# Varying an antibody Fv against a Leptospira STAS domain protein

Our target is a STAS domain protein from Leptospira: MEYIRKYSYFEIRKKTKAVEIEPLVAEVNDQVLNELNSVLAMAFYETNRHVKLEISKFDTLPFTVIEKLIKYALDLREKNRVLILSKPKPPIRKYIKTFSLEELILIL

Our starting binder is an antibody Fv: VH: EVQLVQSGAEVKKPGASVKVSCKASGYTFTKYAIHWVRQAPGQGLEWIGGIEPFVNEKYYRRKFQGRVTMTADTSTSTVYMELSSLRSEDTAVYYCARTGGPLGTLGSGFGYWGQGTLVTVSS VL: DVQVTQSPSSLSASVGDRVTITCRSSQSVTESDGDNDLSWYLHKPGKAPQLLIYDASNRASGVPDRFSGSGSGTDFTLTISSLQPEDFATYYCLQDYEYPYTFGQGTKVEIK

Folding the sequences together gives this model.
């Protein structure tokens, strides 16, 4: 079952095990961040699924975005759900390892 | 390479319990679910249940609920399946199998299988 | 629960024959992106099952191209285009769309 809600910066695929979120842009500005917050809230409150965010297009993520993702992952974990970050570029992958986030966030 | 190595054959009497181990190697243990499947003589494959070690979630087929317990030991990368109150119809080969994708998100089915463990329940 | 029914339960065939096995689920096992949560296995006595086809139509690594899968929704087909001596085995489909995961009852392919 596919959502009929249209997002400008993200493609959403609701699968049985996870809500998959694919950014259509390579940069995180305020408009993209605001829509990301809406997409994450939809995935959290409107499903009981894991949440997969594909991040291959981003060279970096602002620290404030990373902090929001950590809090989001903690909120999911309380419900036995997992934040999955797929295809991080090396700078983002290194950041995740440096802060030992791999026990909280599944990295693909 | 991904490997699943199971414990050896068991012979049990009715009413006893059996605990079969499945040691995983060649991948990040917590990222993938492990499922258990059995085949009794002359019968087809039967899904028993599965465990997701990352979140310690377990799913059991209803007919086994109350008799089966699945656990994971991340320090040894090993999954256990314990089946209690054994009956003669529990005689089967028991397989552990890993999903193709992490948390079931990248492809269907079971791509990697243990060698099987024969459990014989006889009086 | 999703029931899965295979047809036929058994068949006799000769080397070189085209073999078709069907799998029908009681409800759709197709995801919103079109992926089908249906896989096919080959099983011989004394060996672990072997994944042949995942997501209804994708051959697993190392599986010969005489094996093909097709279908969507509730109706799925495994085809062996030219049966070989090593293909005499029992074949199973599996749905992993929702718990409990369920196998078809199996199709035994025997030498004629």
């Amino acid at each position: 079952m596919e959502y009929i809600r249209k997002y400008s910066y993200f493609e959403i695929r609701k699968k049985t095990k996870a809500v998959e979120i694919e950014p259509l842009v390579a940069e995180v500005n305020d408009q993209v961040l605001n829509e990301l917050n809406s997409v994450l809230a939809m995935a959290f409150y409107e499903t009981n699924r894991h949440v997969k965010l594909e991040i291959s297009k981003f060279d970096t993520l602002p620290f404030t975005v990373i902090e929001k993702l950590i809090k989001y992952a903690l909120d999911l974990r309380e419900k036995n759900r997992v934040l999955i970050l797929s295809k991080p570029k090396p700078p983002i992958r290194k950041y995740i390892k440096t802060f030992s986030l791999e026990e909280l966030i599944l990295i693909l | 390479e991904v490997q699943l190595v199971q414990s050896g054959a068991e012979v049990k009497k009715p009413g006893a319990s059996v605990k079969v181990s499945c040691k995983a190697s060649g991948y990040t243990f917590t990222k993938y679910a492990i499922h258990w499947v059995r085949q009794a003589p002359g019968q087809g494959l039967e899904w028993i249940g599965g465990i997701e070690p990352f979140v310690n979630e377990k799913y059991y087929r209803r007919k086994f609920q109350g008799r089966v317990t699945m656990t994971a030991d991340t320090s040894t990368s090993t999954v256990y399946m314990e089946l209690s109150s054994l009956r003669s119809e529990d005689t089967a080969v028991y397989y552990c199998a890993r999903t193709g994708g992490p948390l079931g998100t990248l492809g269907s089915g079971f791509g990697y299988w243990g060698q099987g463990t024969l459990v014989t329940v006889s009086s | 629960d999703v029931q899965v029914t295979q047809s036929p339960s058994s068949l006799s065939a000769s080397v070189g024959d085209r073999v078709t096995i069907t799998c029908r689920s009681s409800q759709s096992v197709t995801e919103s992106d079109g992926d089908n949560d249906l896989s096919w296995y080959l099983h011989k006595p004394g060996k672990a099952p072997q994944l042949l086809i995942y997501d209804a139509s994708n051959r697993a690594s190392g599986v010969p191209d005489r094996f093909s899968g097709s279908g969507s929704g509730t109706d799925f087909t495994l085809t062996i285009s030219s049966l070989q001596p090593e293909d005499f085995a029992t074949y199973y489909c599996l749905q992993d769309y929702e718990y409990p995961y369920t196998f078809g009852q199996g199709t035994k392919v025997e030498i004629k």

Binder residues carry H: or L: for the heavy or light chain, and target residues have no prefix. Numbering runs sequentially along each chain. Every structure and binding change here is a computational prediction, not an experimental observation.

Let's look at the site. On one side, H:K31, H:F54, H:V55, H:P102 and H:L103 cover a largely hydrophobic patch that includes V82, L104, L106 and L108, with H:E57 beside it at N80. On the other, the light chain meets the polar, basic stretch from R13 to K17, where L:D33 and L:D35 form salt bridges with K15. Each round is compared with the baseline, the best design so far.

Round 1. If L:E31D is engineered into this binder, the target is predicted to find it a far looser partner. The glutamate, in CDR-L1, lies against K15 and hydrogen-bonds to T16. Aspartate keeps the charge but is one carbon shorter, so it may fall short of T16, although the variant cannot be placed reliably enough to tell. We keep the start.

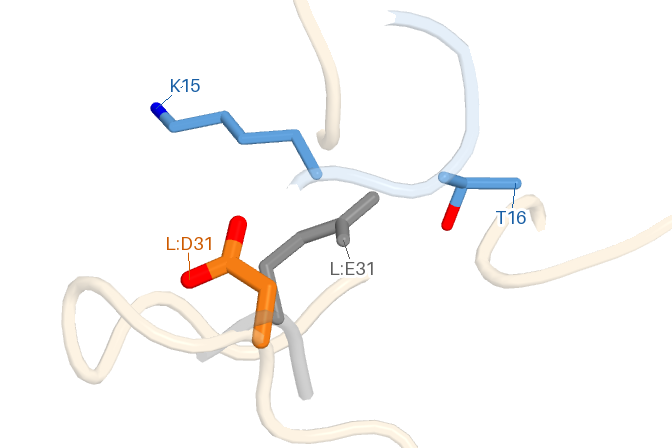
L:E31D is shown with the old side chain in gray, the new one in orange, and target residues K15 and T16 in blue. Throughout, dashed lines are the polar contacts of just the one model drawn; only those that persist from model to model count as bonds in the text.

Round 2. Here H:P102E + L:D35K sharply lowers predicted binding. In the baseline, the proline rests on L108 and the aspartate pairs with K15. A charge beside leucine and a lysine facing lysine could both be costly, but we have no trustworthy structure and cannot separate them. Neither is kept.

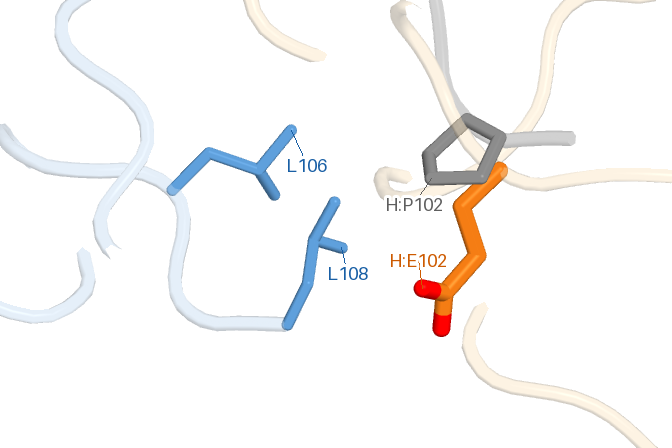
H:P102E is shown with target residues L106 and L108.

Round 3. Against the target, the H:V55W + L:S32N variant is predicted to perform far worse than the baseline. The valine touches V82, and the serine hydrogen-bonds to the K14 backbone. Larger side chains may crowd either spot, though the variant's binding arrangement is uncertain. The baseline stands.

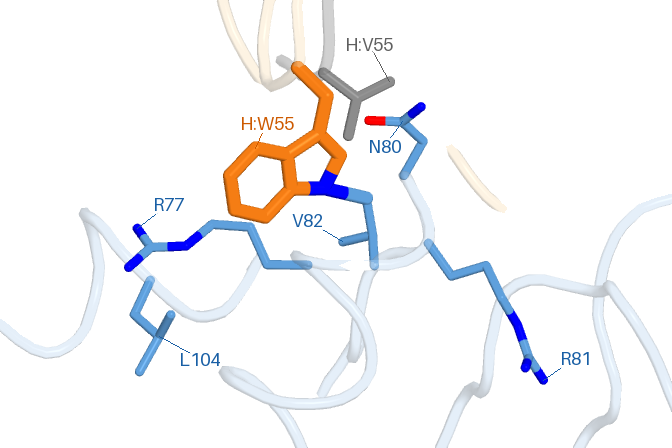
H:V55W is shown with target residues R77, N80, V82 and L104.

Round 4. The thing to know about H:E57R is that it greatly strengthens the modelled interaction. Glutamate at this CDR-H2 position hydrogen-bonds to N80. Arginine still lies against N80 but bonds to the backbone of N48, in another target loop. Its length and hydrogen-bond donors plausibly suit that reach. Nearby, H:V55 gains a backbone bond to N80, while H:L103 loses some packing. This is our new baseline.

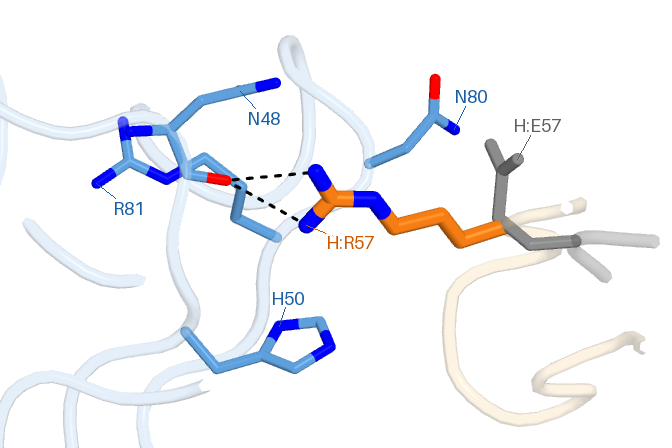
H:E57R is shown with target residues N48, H50, N80 and R81.

Round 5. Should H:R57I be made, recognition of the target is expected to deteriorate badly. Isoleucine keeps contact with N80, but its side chain cannot hydrogen-bond to N48. The backbone bonds from H:F54 to R77 and H:V55 to N80 also disappear. Packing alone seems insufficient here, and arginine stays.

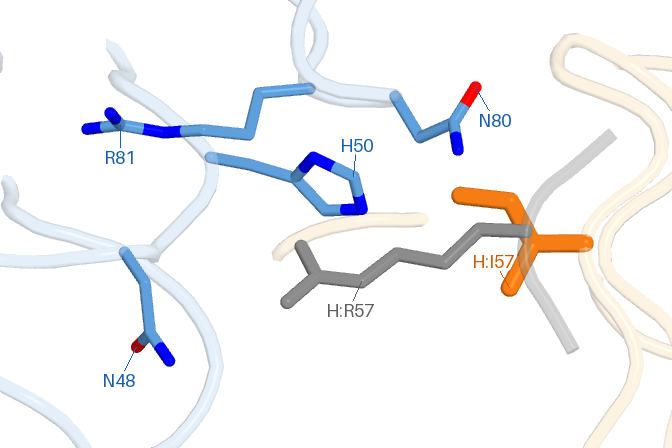
H:R57I is shown with target residues N48, H50, N80 and R81.

Round 6. With H:G104L + L:Y97L built in, the binder becomes a looser partner in the prediction. The CDR-H3 glycine only grazes the target, whereas leucine presses on K17 and A18. Meanwhile, K17 loses its contact with H:L106 and its bond to the backbone at L:97. The added bulk may displace useful neighbours, but either substitution could be responsible. We drop both.

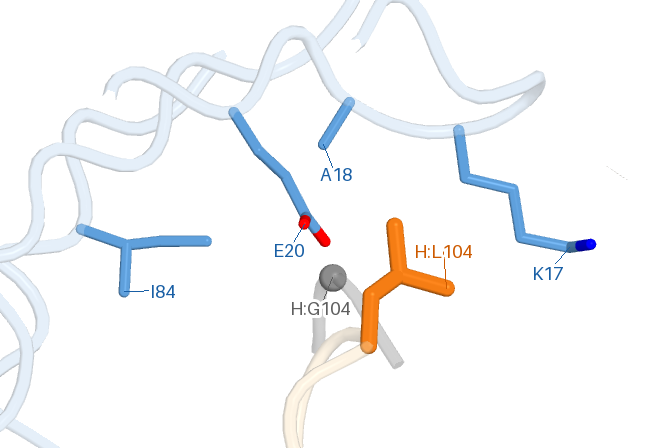
H:G104L is shown with target residues K17, A18, E20 and I84.

Round 7. Here H:R57L + H:L106Y lowers computed binding. Leucine at H:57 gives up the N48 bond and scarcely reaches H50 or N80. The tyrosine preserves packing against K15 and K17 and adds bonds to the K17 and A18 backbone. Losing arginine probably outweighs those additions, though tyrosine is not tested alone. The baseline holds.

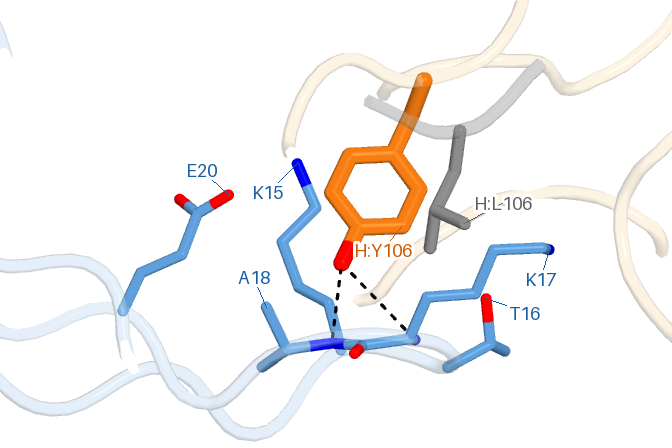
H:L106Y is shown with target residues K15, K17 and A18.

Round 8. The H:V55S variant is predicted to perform better than the baseline. Valine sits against N80, R81 and V82, while serine hardly meets the target. But look at H:R57: it gains packing on H50 and new hydrogen bonds to N48 and the N80 backbone. A small neighbour apparently lets arginine settle in, even as H:F54 loses its bond to R77. We carry serine forward.

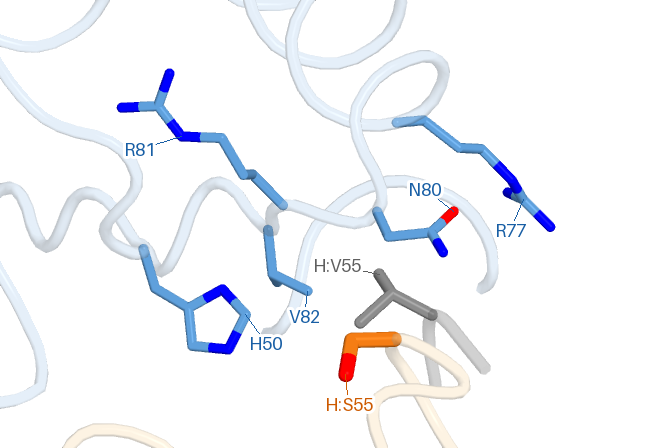
H:V55S is shown with target residues H50, N80, R81 and V82.

Round 9. The thing to know about H:S55V + L:E98D is that it weakens the predicted interaction. Valine regains N80 and V82, and H:R57 loses the contacts it has just acquired. At L:98, a marginal contact with K17 fades. The reversal of round 8 points toward valine, although aspartate may contribute. We keep neither.

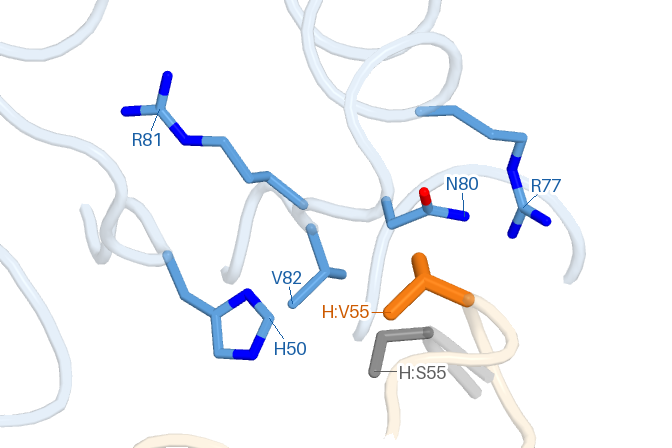
H:S55V is shown with target residues H50, N80, R81 and V82.

Round 10. Should H:L106S + L:D37Y be made, recognition is expected to improve. At H:106, packing against K15 and K17 gives way to a hydrogen bond with K15. At L:37, where aspartate merely brushes T16, tyrosine bonds to T16 and lies against K17. L:Y101 also gains a bond to K17, while L:E31 and L:Y97 lose hydrogen bonding. The substitutions may be complementary, with tyrosine taking over the K17 packing, so both enter the baseline with shared credit.

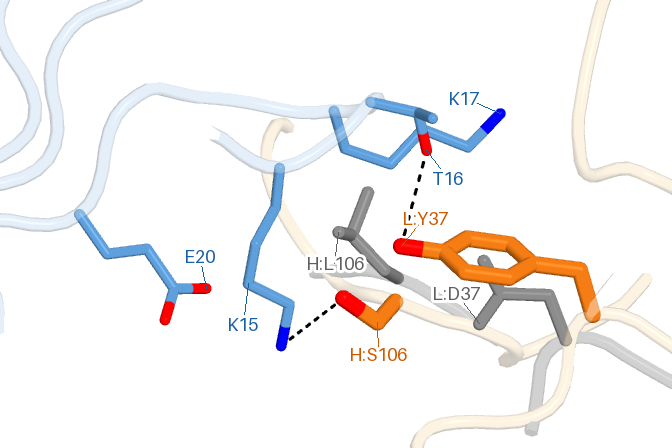
H:L106S + L:D37Y is shown with target residues K15, T16, K17 and E20.

Round 11. If H:S55N is introduced, the target is predicted to find this binder a looser partner. Serine bonds to N80 through its backbone. Asparagine makes its own bond there and touches V82, but H:R57 loses H50 and the N80 backbone. As with valine, a larger residue seems to gain contacts at arginine's expense. Serine stays.

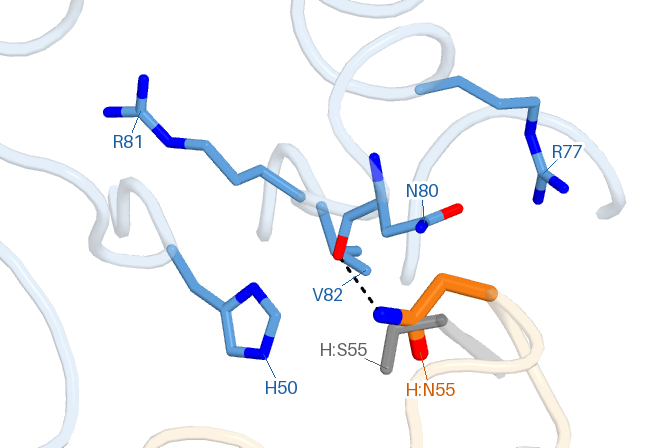
H:S55N is shown with target residues H50, N80, R81 and V82.

Round 12. Here L:E31D + L:Y37D lowers modelled binding. L:D31 forms a salt bridge with K15 but lacks glutamate's bond to the T16 backbone. Removing tyrosine sacrifices its hold on T16 and K17, and H:S106 lets go of K15. The new charge pair apparently cannot make up for these losses, so the baseline is unchanged.

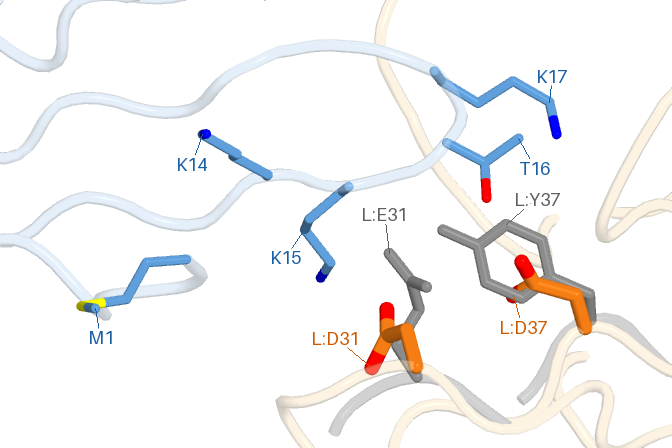
L:E31D + L:Y37D is shown with target residues K14, K15, T16 and K17.

Round 13. Against the target, the H:R57S variant is computed to perform worse than the baseline. Serine retains a bond to the N80 backbone but loses N48 and the packing on H50 and N80. Arginine's reach seems worth having, even with the like charge of R81 nearby. We retain it.

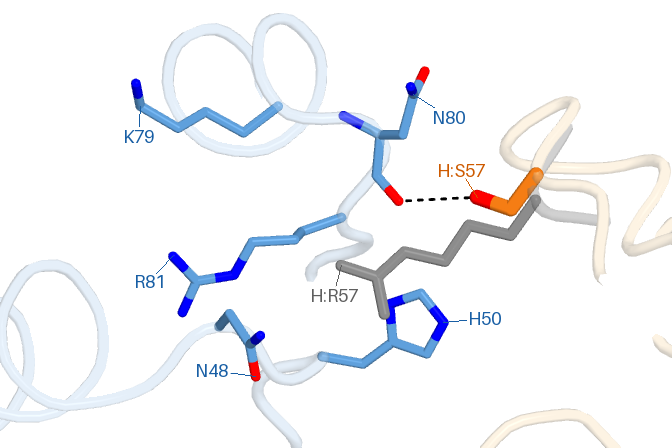
H:R57S is shown with target residues N48, H50, N80 and R81.

Round 14. The thing to know about H:G104D is that it weakens the predicted interaction. Glycine skims several residues, including E20 and I84, while aspartate only skims K17. Its neighbours gain some packing, but the bonds from H:S106 to K15 and L:Y37 to T16 vanish. As in round 6, a side chain here may disturb the loop's fit. Glycine stays.

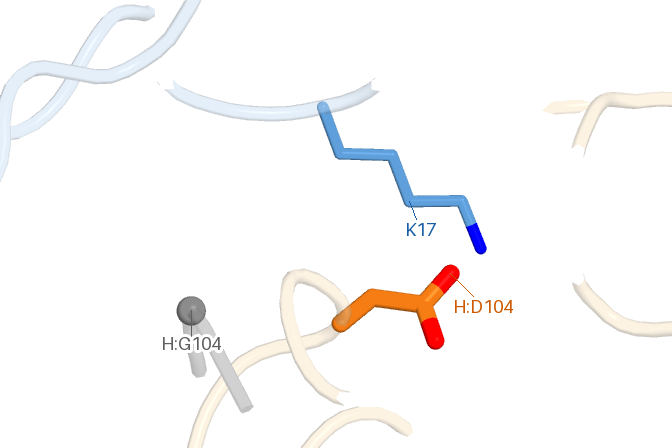
H:G104D is shown with target residue K17, with the old binder laid onto the new pose.

The best design overall is therefore the one from round 10, carrying H:V55S + H:E57R + H:L106S + L:D37Y, and it is predicted to bind far better than the start.

Its sequence is: VH: EVQLVQSGAEVKKPGASVKVSCKASGYTFTKYAIHWVRQAPGQGLEWIGGIEPFSNRKYYRRKFQGRVTMTADTSTSTVYMELSSLRSEDTAVYYCARTGGPLGTSGSGFGYWGQGTLVTVSS VL: DVQVTQSPSSLSASVGDRVTITCRSSQSVTESDGDNYLSWYLHKPGKAPQLLIYDASNRASGVPDRFSGSGSGTDFTLTISSLQPEDFATYYCLQDYEYPYTFGQGTKVEIK

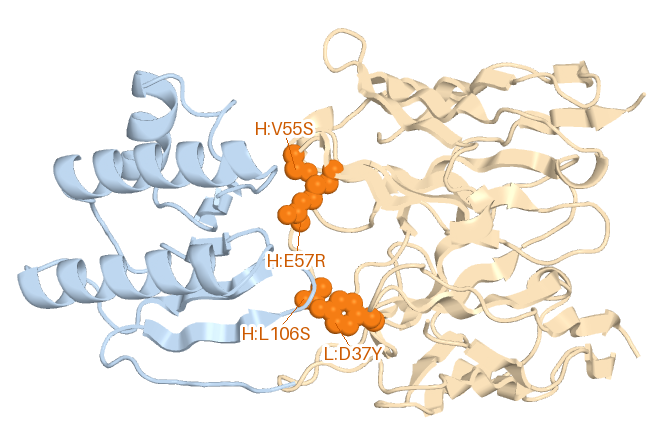
The final complex is shown with the target in pale blue, the binder in pale orange, and side chains that differ from the start as orange spheres.

So what does this target want? At the N48, H50 and N80 loops, the predictions favor a long hydrogen-bond donor, arginine, at H:57, with a small serine at H:55. Along K15 to K17, they favor glutamate at L:31 and the pairing of serine at H:106 with tyrosine at L:37, while L:D33 and L:D35 supply salt bridges. H:F54, H:P102 and H:L103 provide nonpolar cover for the hydrophobic patch, joined by H:K31, though none of these is varied alone.

The predictions disfavor acidic, short or purely hydrophobic residues at H:57, larger residues at H:55, and a shortened acid at L:31. They also suggest keeping glycine at H:104 and, less certainly, avoiding a positive charge facing K15. Above all, judge a substitution by what its neighbours lose as well as by what it gains.